A leucine in a loop, one residue from the C-terminus, is the most distinctive feature of this site on the target, a phage tail assembly protein. The rest of the site mixes aromatic, aliphatic, amide and charged side chains.

Target sequence: MEKVILSRPYSFEGKEYTELTLDLEALTGKDMIEAEKETRILLRDNPPLAETSKAYLAVLAAKAAKVPLDLIVGLPVKDFSSVTMTVQNFLFDYPSGLDGSGLN

Starting minibinder, 94 residues: GPYDEFLEILREHPKVRRFVRKVFERIAGFSEEQRAGLVFTIAIQALEKVAQAAGEGPLADLARRLIRTFSELERTAPYEEAARFYRRIEEVVQ

In silico complex, binder last:
Amino acid sequence: MEKVILSRPYSFEGKEYTELTLDLEALTGKDMIEAEKETRILLRDNPPLAETSKAYLAVLAAKAAKVPLDLIVGLPVKDFSSVTMTVQNFLFDYPSGLDGSGLN
Amino acid sequence: GPYDEFLEILREHPKVRRFVRKVFERIAGFSEEQRAGLVFTIAIQALEKVAQAAGEGPLADLARRLIRTFSELERTAPYEEAARFYRRIEEVVQ
Repeated sequence: MEKVILSRPYSFEGKEYTELTLDLEALTGKDMIEAEKETRILLRDNPPLAETSKAYLAVLAAKAAKVPLDLIVGLPVKDFSSVTMTVQNFLFDYPSGLDGSGLN
Repeated sequence: GPYDEFLEILREHPKVRRFVRKVFERIAGFSEEQRAGLVFTIAIQALEKVAQAAGEGPLADLARRLIRTFSELERTAPYEEAARFYRRIEEVVQ
């Protein structure tokens, strides 16, 4: 479970969020295939590399957090970047988290 | 220039260098045109990780500056310039 602390409380559909919990380990190959299909619909094009597409990463984040995609896409830019980067780090085995995310 | 500055960040910072290496491994089977077409996107996303990890200060400022420069180059750089950049990164991350 990866937790992303939001920079400010975020209201979506009458609920307030201060963090998002991403169960990235629970994602399956089916989730990735579905995310590719959803991304193609959203972008009306195929990204050349899905794992560097912010749309694809956002769709996976929504699946991992069990929230609507619109919640993720509506986040302030700083929080959206944190969320999509958390997904990308998982896909590439890049250590993430506040204490473990050093440059070396 | 900006290319040299990015390469030096990769030389000095093993975690982000490893990220770039893994991405390059993922696209090793792509055509040269496809790889050159992705190089600025990959560099920008590596720099986003640098900026986040550094927080504030000279390294974070440099990373944010390079993100702006590479975003412009992503739209404007000729193929040969992008392809050369890809090859230079490849040499550093091997």

That leucine is target Leu103, and the binder surrounds it with His13, Lys15, Val50 and Ala53. The binder's second helix runs across target Phe92 and Tyr94, while its third faces target Thr52, Lys54, Met85, Gln88 and Asn89. All structures and binding outcomes here are predictions, untested by experiment. Each step makes substitutions in the binder and is compared with the parent sequence, meaning the best design up to that point.

## Step 1: Positions 13 and 49

His13→Tyr + Lys49→Ser sharply reduces predicted binding. In the parent sequence, loop residue His13 rests against target Leu103, while Lys49, in the third helix, lies along target Met85 and Tyr94 and hydrogen bonds to target Gln88 and Asn89. The variant cannot be placed reliably on the target. Serine is probably too short to reach those amides, but either substitution could be responsible.

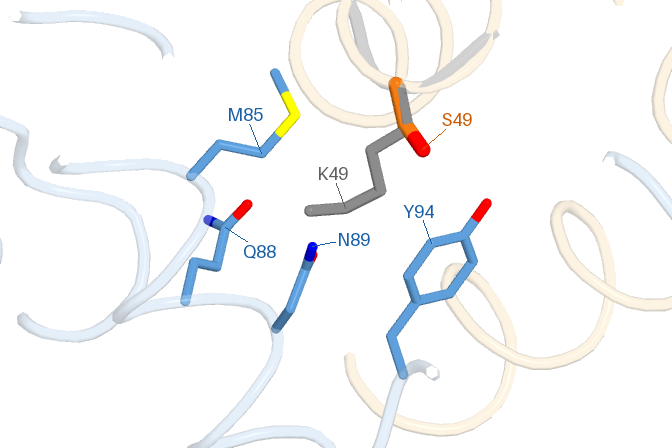
Lys49→Ser overlaid on the parent's pose near target Met85, Gln88, Asn89 and Tyr94, with the old side chain gray, the new one orange and target residues blue. Each close-up shows one of several predicted models, with close polar atoms joined by dashes; the discussion ignores those that don't recur across predictions.

## Step 2: Position 45

With Gln45→His, predicted binding is greatly reduced. Gln45, in the third helix, sits against target Thr52 and hydrogen bonds both to that residue's backbone and to target Gln88. The histidine variant has no dependable binding mode. Histidine can form hydrogen bonds too, but its rigid ring probably cannot span these partners as a flexible glutamine does.

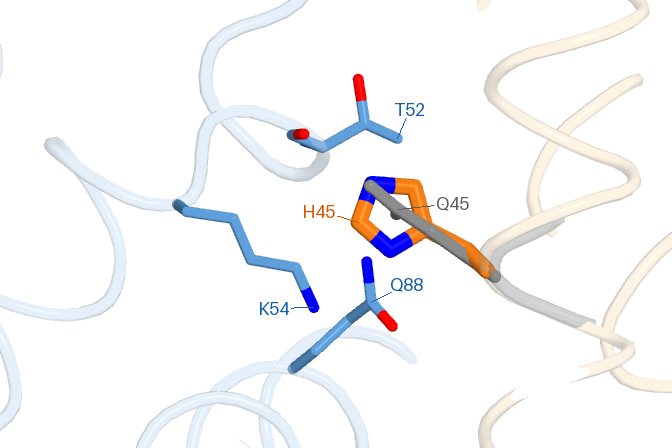
Gln45→His overlaid on the parent's pose, with target Thr52, Lys54 and Gln88.

## Step 3: Positions 13 and 49

His13→Asn + Lys49→Gln leaves predicted binding much reduced. The modelled complex is too uncertain to show what becomes of the contacts with target Leu103, Gln88 and Asn89. Glutamine is shorter than lysine and uncharged, while asparagine offers the leucine less surface than histidine does. Either change could contribute.

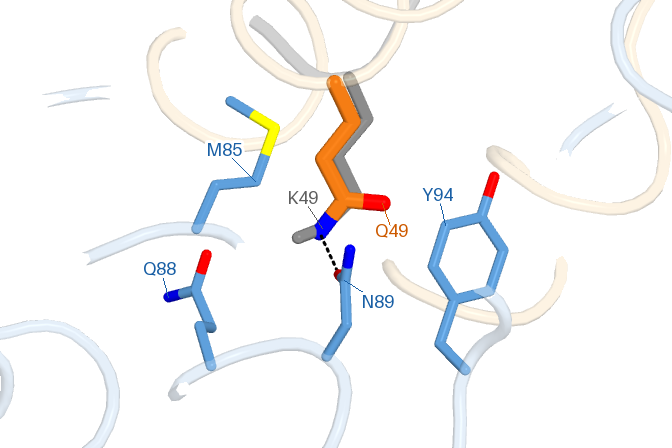
Lys49→Gln beside target Met85, Gln88, Asn89 and Tyr94.

## Step 4: Position 15

Lys15→Ala improves predicted binding and is carried forward. Near the start of the second helix, the lysine touches target Tyr94, Gly102, Leu103 and Asn104 and hydrogen bonds to the backbone of target Gly100. Alanine gives up both glycine contacts, keeps the others and adds target Pro95. The main-chain hydrogen bond to target Leu103 survives.

Binder Arg18 also gains a hydrogen bond to the backbone of target Asn104, while binder Leu38 loses target Leu49. A likely reading is that a small methyl group lets the target's tail settle more snugly against the helix.

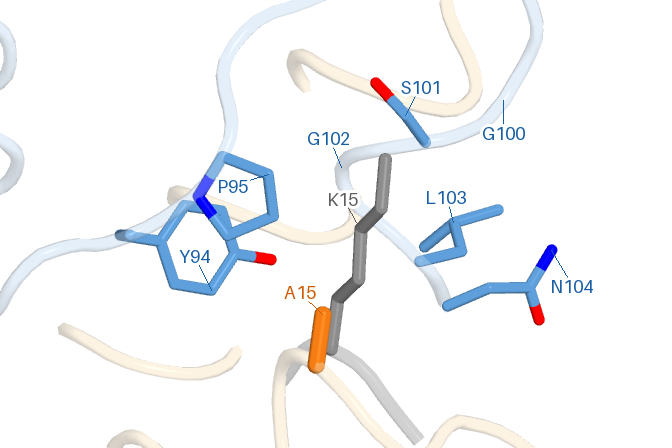
Lys15→Ala with target Tyr94, Pro95 and Gly100 through Asn104.

## Step 5: Position 49

After Lys49→Arg, predicted binding is essentially unchanged, so the parent sequence keeps lysine. Arginine retains the hydrogen bonds to target Gln88 and Asn89 and the contact with target Met85, but loses target Tyr94. A long, positive hydrogen bond donor seems to be what matters.

Other shifts may cancel out. Binder Phe30 and Leu38 pick up target Leu49, and binder Gln52 bonds to target Ser82. Meanwhile binder Ala15 loses target Tyr94 and Pro95, and binder Lys22 loses its bond to the backbone of target Phe92.

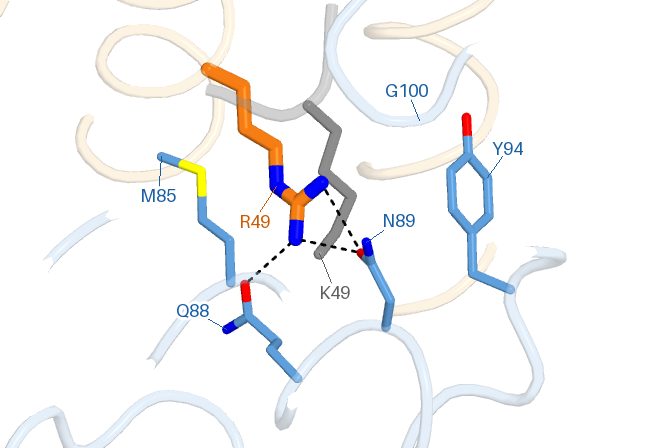
Lys49→Arg among target Met85, Gln88, Asn89 and Tyr94.

## Step 6: Positions 13 and 53

His13→Gln + Ala53→Ile brings a large reduction in predicted binding. Both original residues touch target Leu103, and Ala53, in the third helix, also meets target Gly102. Gln13 makes no lasting contact, and Ile53 only grazes target Tyr94 and Leu98. Binder Ala15 loses its packing and main-chain bond with target Leu103, and binder Pro14 loses target Asn104. The tail appears dislodged, whether by isoleucine's bulk, the missing ring or both.

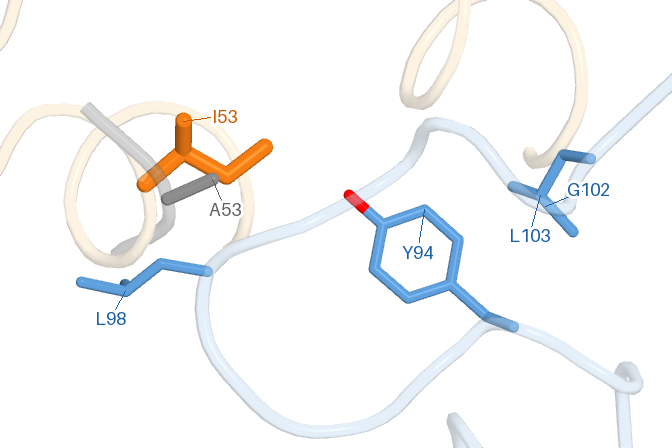
Ala53→Ile with target Tyr94, Leu98, Gly102 and Leu103.

## Step 7: Position 48

Glu48→Asp strongly reduces predicted binding. The glutamate reaches from the third helix to form a salt bridge with target Lys54, whereas aspartate only brushes target Lys54 and Met85. Binder Lys49 also loses target Met85, and binder Leu59 loses target Leu103. Since the charge is the same, the likely problem is reach: one methylene fewer leaves the carboxylate short of its partner.

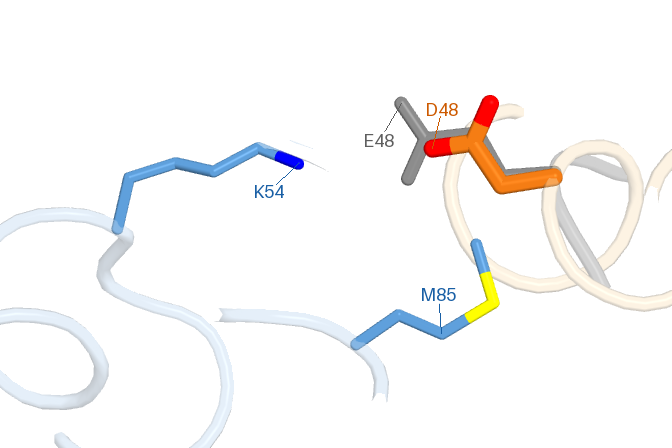
Glu48→Asp next to target Lys54 and Met85.

## Step 8: Positions 18 and 49

For Arg18→Asn + Lys49→Met, predicted binding is severely reduced, and no trustworthy complex emerges. In the parent sequence, Arg18 reaches from the second helix to the backbone of target Asn104, which may be too far for asparagine. Methionine mimics lysine's hydrocarbon stem but cannot donate hydrogen bonds to target Gln88 and Asn89. The two effects cannot be separated here.

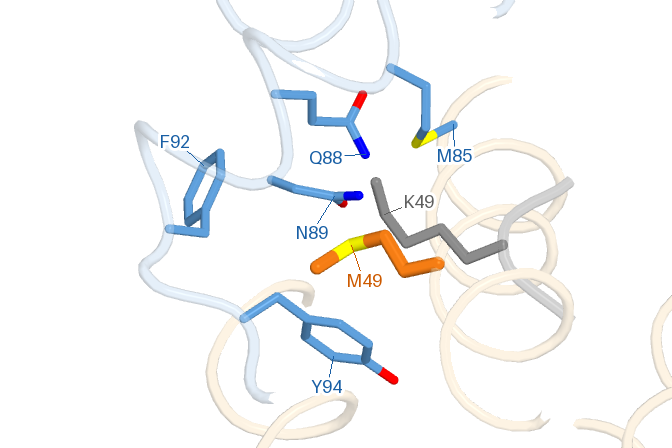
Lys49→Met with target Met85, Gln88, Asn89, Phe92 and Tyr94.

## Step 9: Position 49

Lys49→Ala, made alone, reduces predicted binding by a wide margin. The binder no longer finds a well-defined position on the target. A methyl group cannot hydrogen bond to target Gln88 and Asn89, and offers little surface to target Met85 and Tyr94. This step isolates the lysine, showing that trimming it is enough to undo the modelled interface.

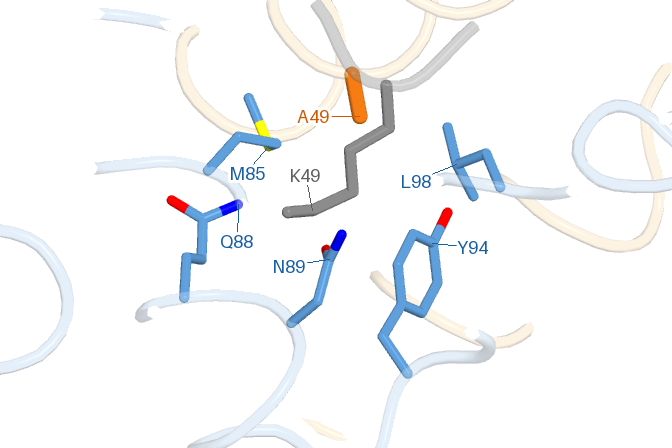
Lys49→Ala near target Met85, Gln88, Asn89 and Tyr94.

## Step 10: Positions 13 and 48

With His13→Trp + Glu48→Lys, predicted binding is heavily reduced, and the binder's placement becomes uncertain. The charge reversal would turn the salt bridge with target Lys54 into a repulsion, a plausible cause given step 7. Tryptophan might also crowd target Leu103, but this pair cannot establish that.

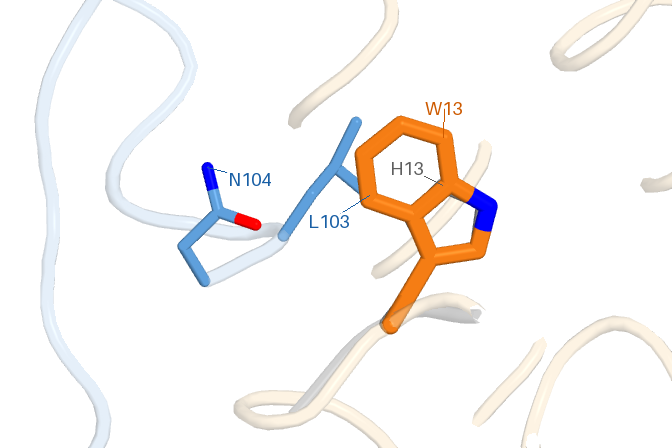
His13→Trp overlaid on the parent's pose, with target Leu103 and Asn104.

## Step 11: Position 13

His13→Phe gives improved predicted binding and joins Ala15 in the parent sequence. Both rings lie against target Leu103, and the only other difference is that binder Leu59 loses touch with that leucine. The contacts alone therefore do not explain the gain. Presumably a wholly nonpolar ring suits a leucine side chain better than polar imidazole does.

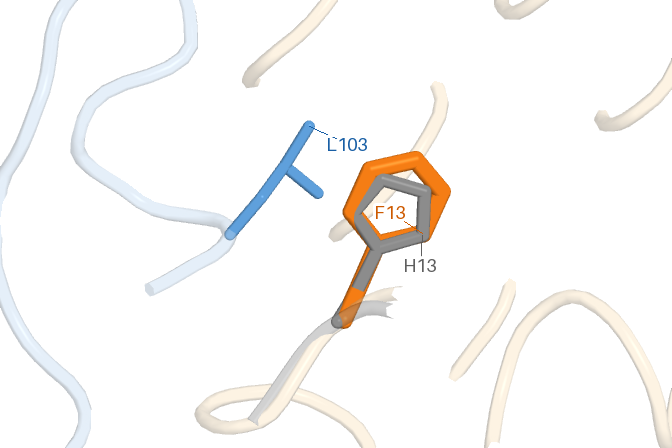
His13→Phe beside target Leu103.

## Step 12: Positions 38 and 52

When Leu38→Ile + Gln52→Asp is introduced, predicted binding is improved, and both third-helix substitutions are kept. Leu38 rests on target Pro48, whereas Ile38 only skims target Pro48, Leu49 and Thr52. Asp52 touches target Met85 as the glutamine does, while binder Lys49 loses that methionine. Nothing in these contacts clearly accounts for the improvement, and neither substitution can be credited separately.

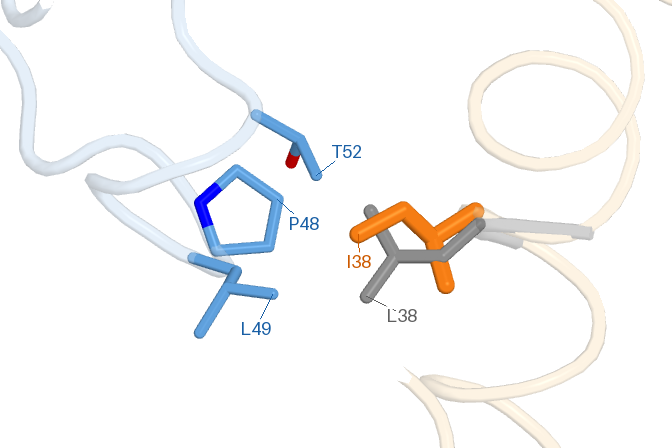
Leu38→Ile with target Pro48, Leu49 and Thr52.

## Step 13: Position 45

Gln45→Tyr greatly reduces predicted binding. As with histidine, there is no credible bound arrangement to inspect. A large, rigid phenol is probably a poor fit where glutamine's slim amide links the backbone of target Thr52 to target Gln88.

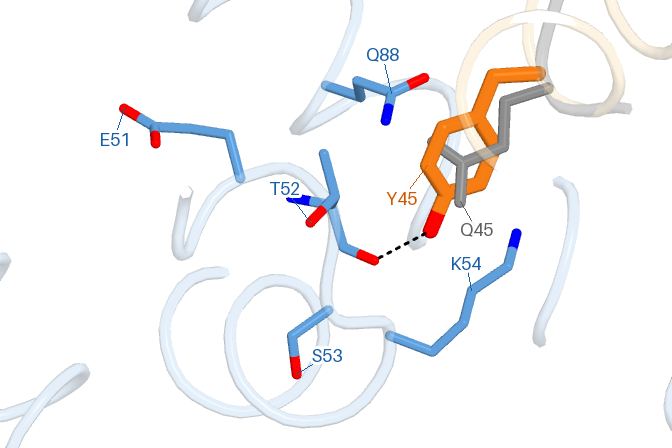
Gln45→Tyr near target Glu51 through Lys54, and Gln88.

## Step 14: Positions 22 and 30

After Lys22→Pro + Phe30→Leu, predicted binding is drastically reduced, with no reliable model of the complex. In the parent sequence, Lys22 lies against target Phe92 and hydrogen bonds to its backbone, while loop residue Phe30 touches target Pro48. Proline cannot donate that bond and may kink the second helix. That makes it the likelier culprit, although the lost aromatic ring could matter too.

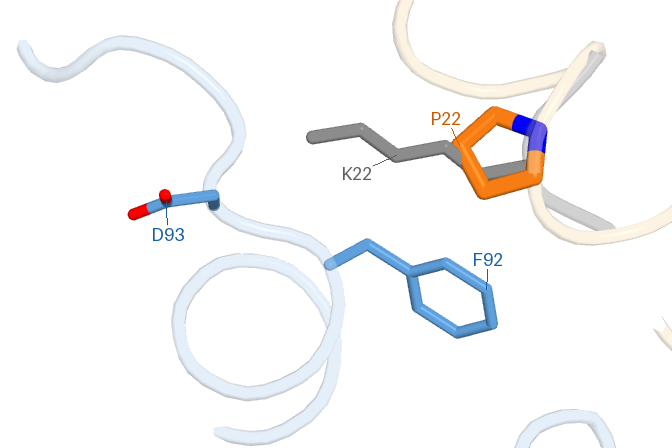
Lys22→Pro overlaid on the parent's pose, with target Phe92 and Asp93.

## Step 15: Position 45

Gln45→Met leaves predicted binding steeply reduced. Methionine still fits against target Thr52 and Gln88, but it hydrogen bonds to neither. Binder Phe19 also loses target Gln88, and a new bond from binder Arg26 to the backbone of target Leu91 does not compensate. Taken with histidine and tyrosine, this suggests that the position needs both glutamine's shape and its polar tip.

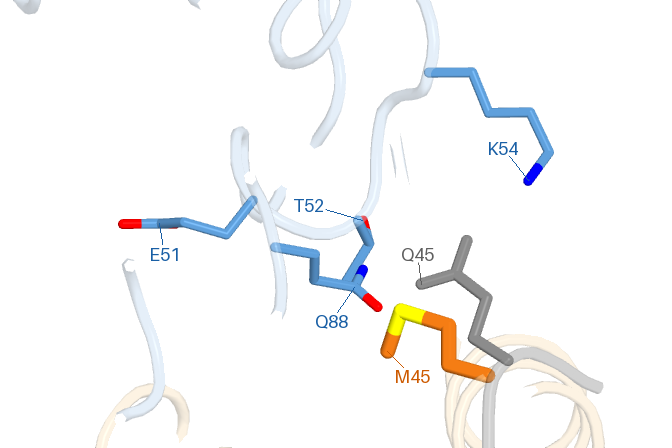
Gln45→Met among target Glu51, Thr52, Lys54 and Gln88.

## Step 16: Position 19

With Phe19→Met, predicted binding is much reduced. Phe19 projects from the second helix against target Gln88, Phe92 and Tyr94, and without it the binder has no convincing placement. Methionine is hydrophobic too, so the two target aromatics seem to call specifically for a broad, flat ring.

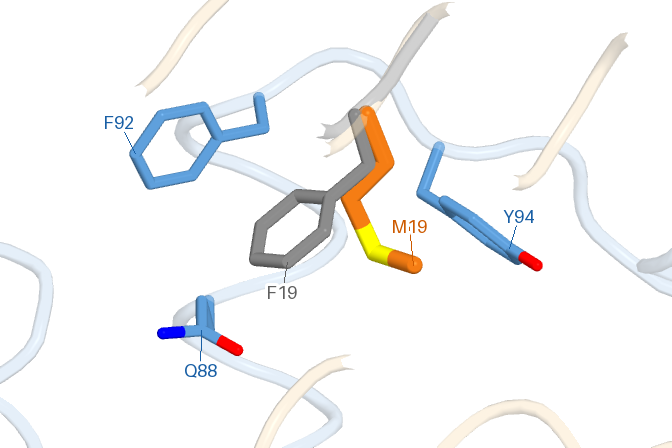
Phe19→Met overlaid on the parent's pose, with target Gln88, Phe92 and Tyr94.

## Step 17: Position 49

Lys49→Gln, now on its own, sharply reduces predicted binding. The parent's lysine bonds to target Gln88 and Asn89 and leans on target Tyr94, while the variant yields no dependable complex. Hydrogen bonding ability alone is apparently insufficient without the length or charge that lysine and arginine share.

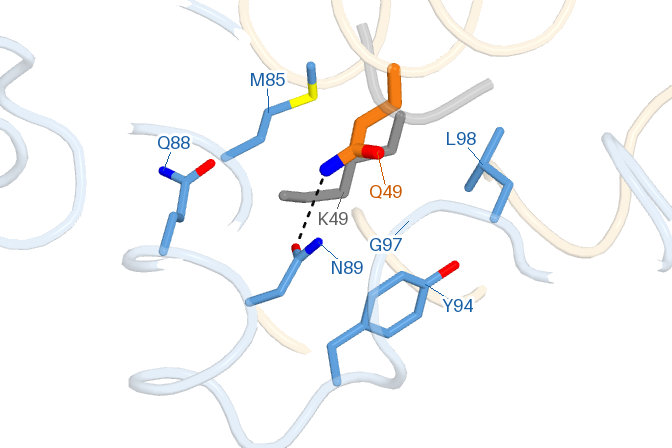
Lys49→Gln with target Met85, Gln88, Asn89, Tyr94, Gly97 and Leu98.

## Step 18: Positions 13 and 53

Phe13→Tyr + Ala53→Val reduces predicted binding. Both positions keep their partners, target Leu103 for the ring and target Gly102 and Leu103 for the valine. Binder Ala15, however, trades its packing against target Tyr94 and Pro95 for a hydrogen bond from its backbone to that tyrosine. Further away, binder Arg26 bonds to the backbone of target Leu91, and binder Ile38 gains target Leu49. The added hydroxyl or the branched valine may nudge the tail into a less favorable position.

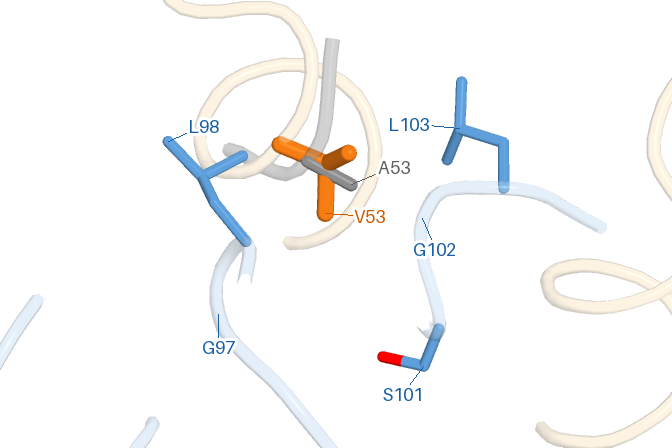
Ala53→Val near target Gly97, Leu98, Ser101, Gly102 and Leu103.

## Step 19: Positions 13 and 49

For Phe13→Tyr + Lys49→Arg, predicted binding is greatly reduced. Tyr13 leaves target Leu103 and makes only glancing contact with target Asn104. Arg49 keeps the bonds to target Gln88 and Asn89 but exchanges target Tyr94 for Met85. Binder Ala15 and Lys22 lose the same contacts as in step 5, while binder Arg26 and Ile38 repeat their gains from step 18.

Arginine alone is neutral in an earlier parent sequence, so suspicion falls on tyrosine or the combination, though the changed background leaves this open.

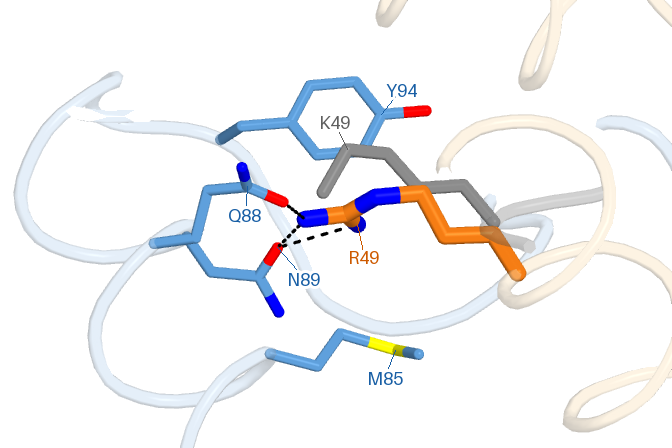
Lys49→Arg beside target Met85, Gln88, Asn89 and Tyr94.

## What the predictions favor

The best design comes from step 12 and carries Lys15→Ala + His13→Phe + Leu38→Ile + Gln52→Asp. Its interface is modelled with confidence, and predicted binding is greatly improved over the start.

Final sequence: GPYDEFLEILREFPAVRRFVRKVFERIAGFSEEQRAGIVFTIAIQALEKVADAAGEGPLADLARRLIRTFSELERTAPYEEAARFYRRIEEVVQ

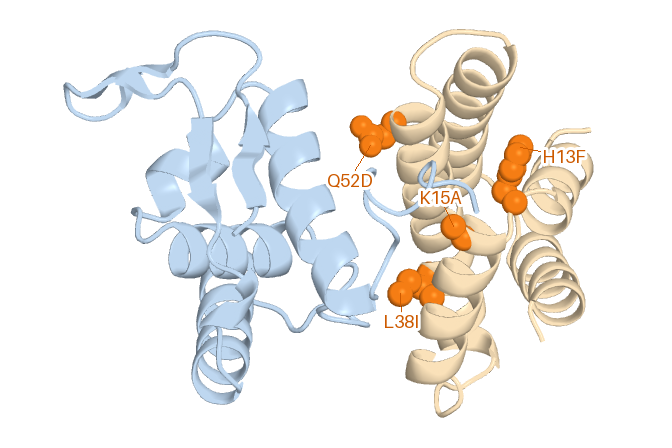
The whole final complex, with the target pale blue, the binder pale orange and side chains that differ from the start as orange spheres.

On the binder's third helix, the predictions favor polar side chains of the right length. These are glutamine at 45 to link target Thr52 and Gln88, glutamate at 48 to reach target Lys54, and lysine at 49 for target Gln88 and Asn89. Arginine is tolerated at 49 as a lone substitution. Binder Ile38 and Asp52 are favored as a pair, for unclear reasons.

Elsewhere the preference is for close nonpolar packing: binder Phe19 against target Phe92 and Tyr94, binder Phe13 against target Leu103, and a small alanine at binder position 15, where the two backbones hydrogen bond.

The predictions argue against shortening the acid at 48, putting a neutral residue at 49, replacing the amide at 45 or removing the ring at 19. On the weaker evidence of paired substitutions, they also discourage a positive charge at 48, proline at 22, tyrosine or polar amides at 13, and branched side chains at 53, where the target's tail lies close to the binder.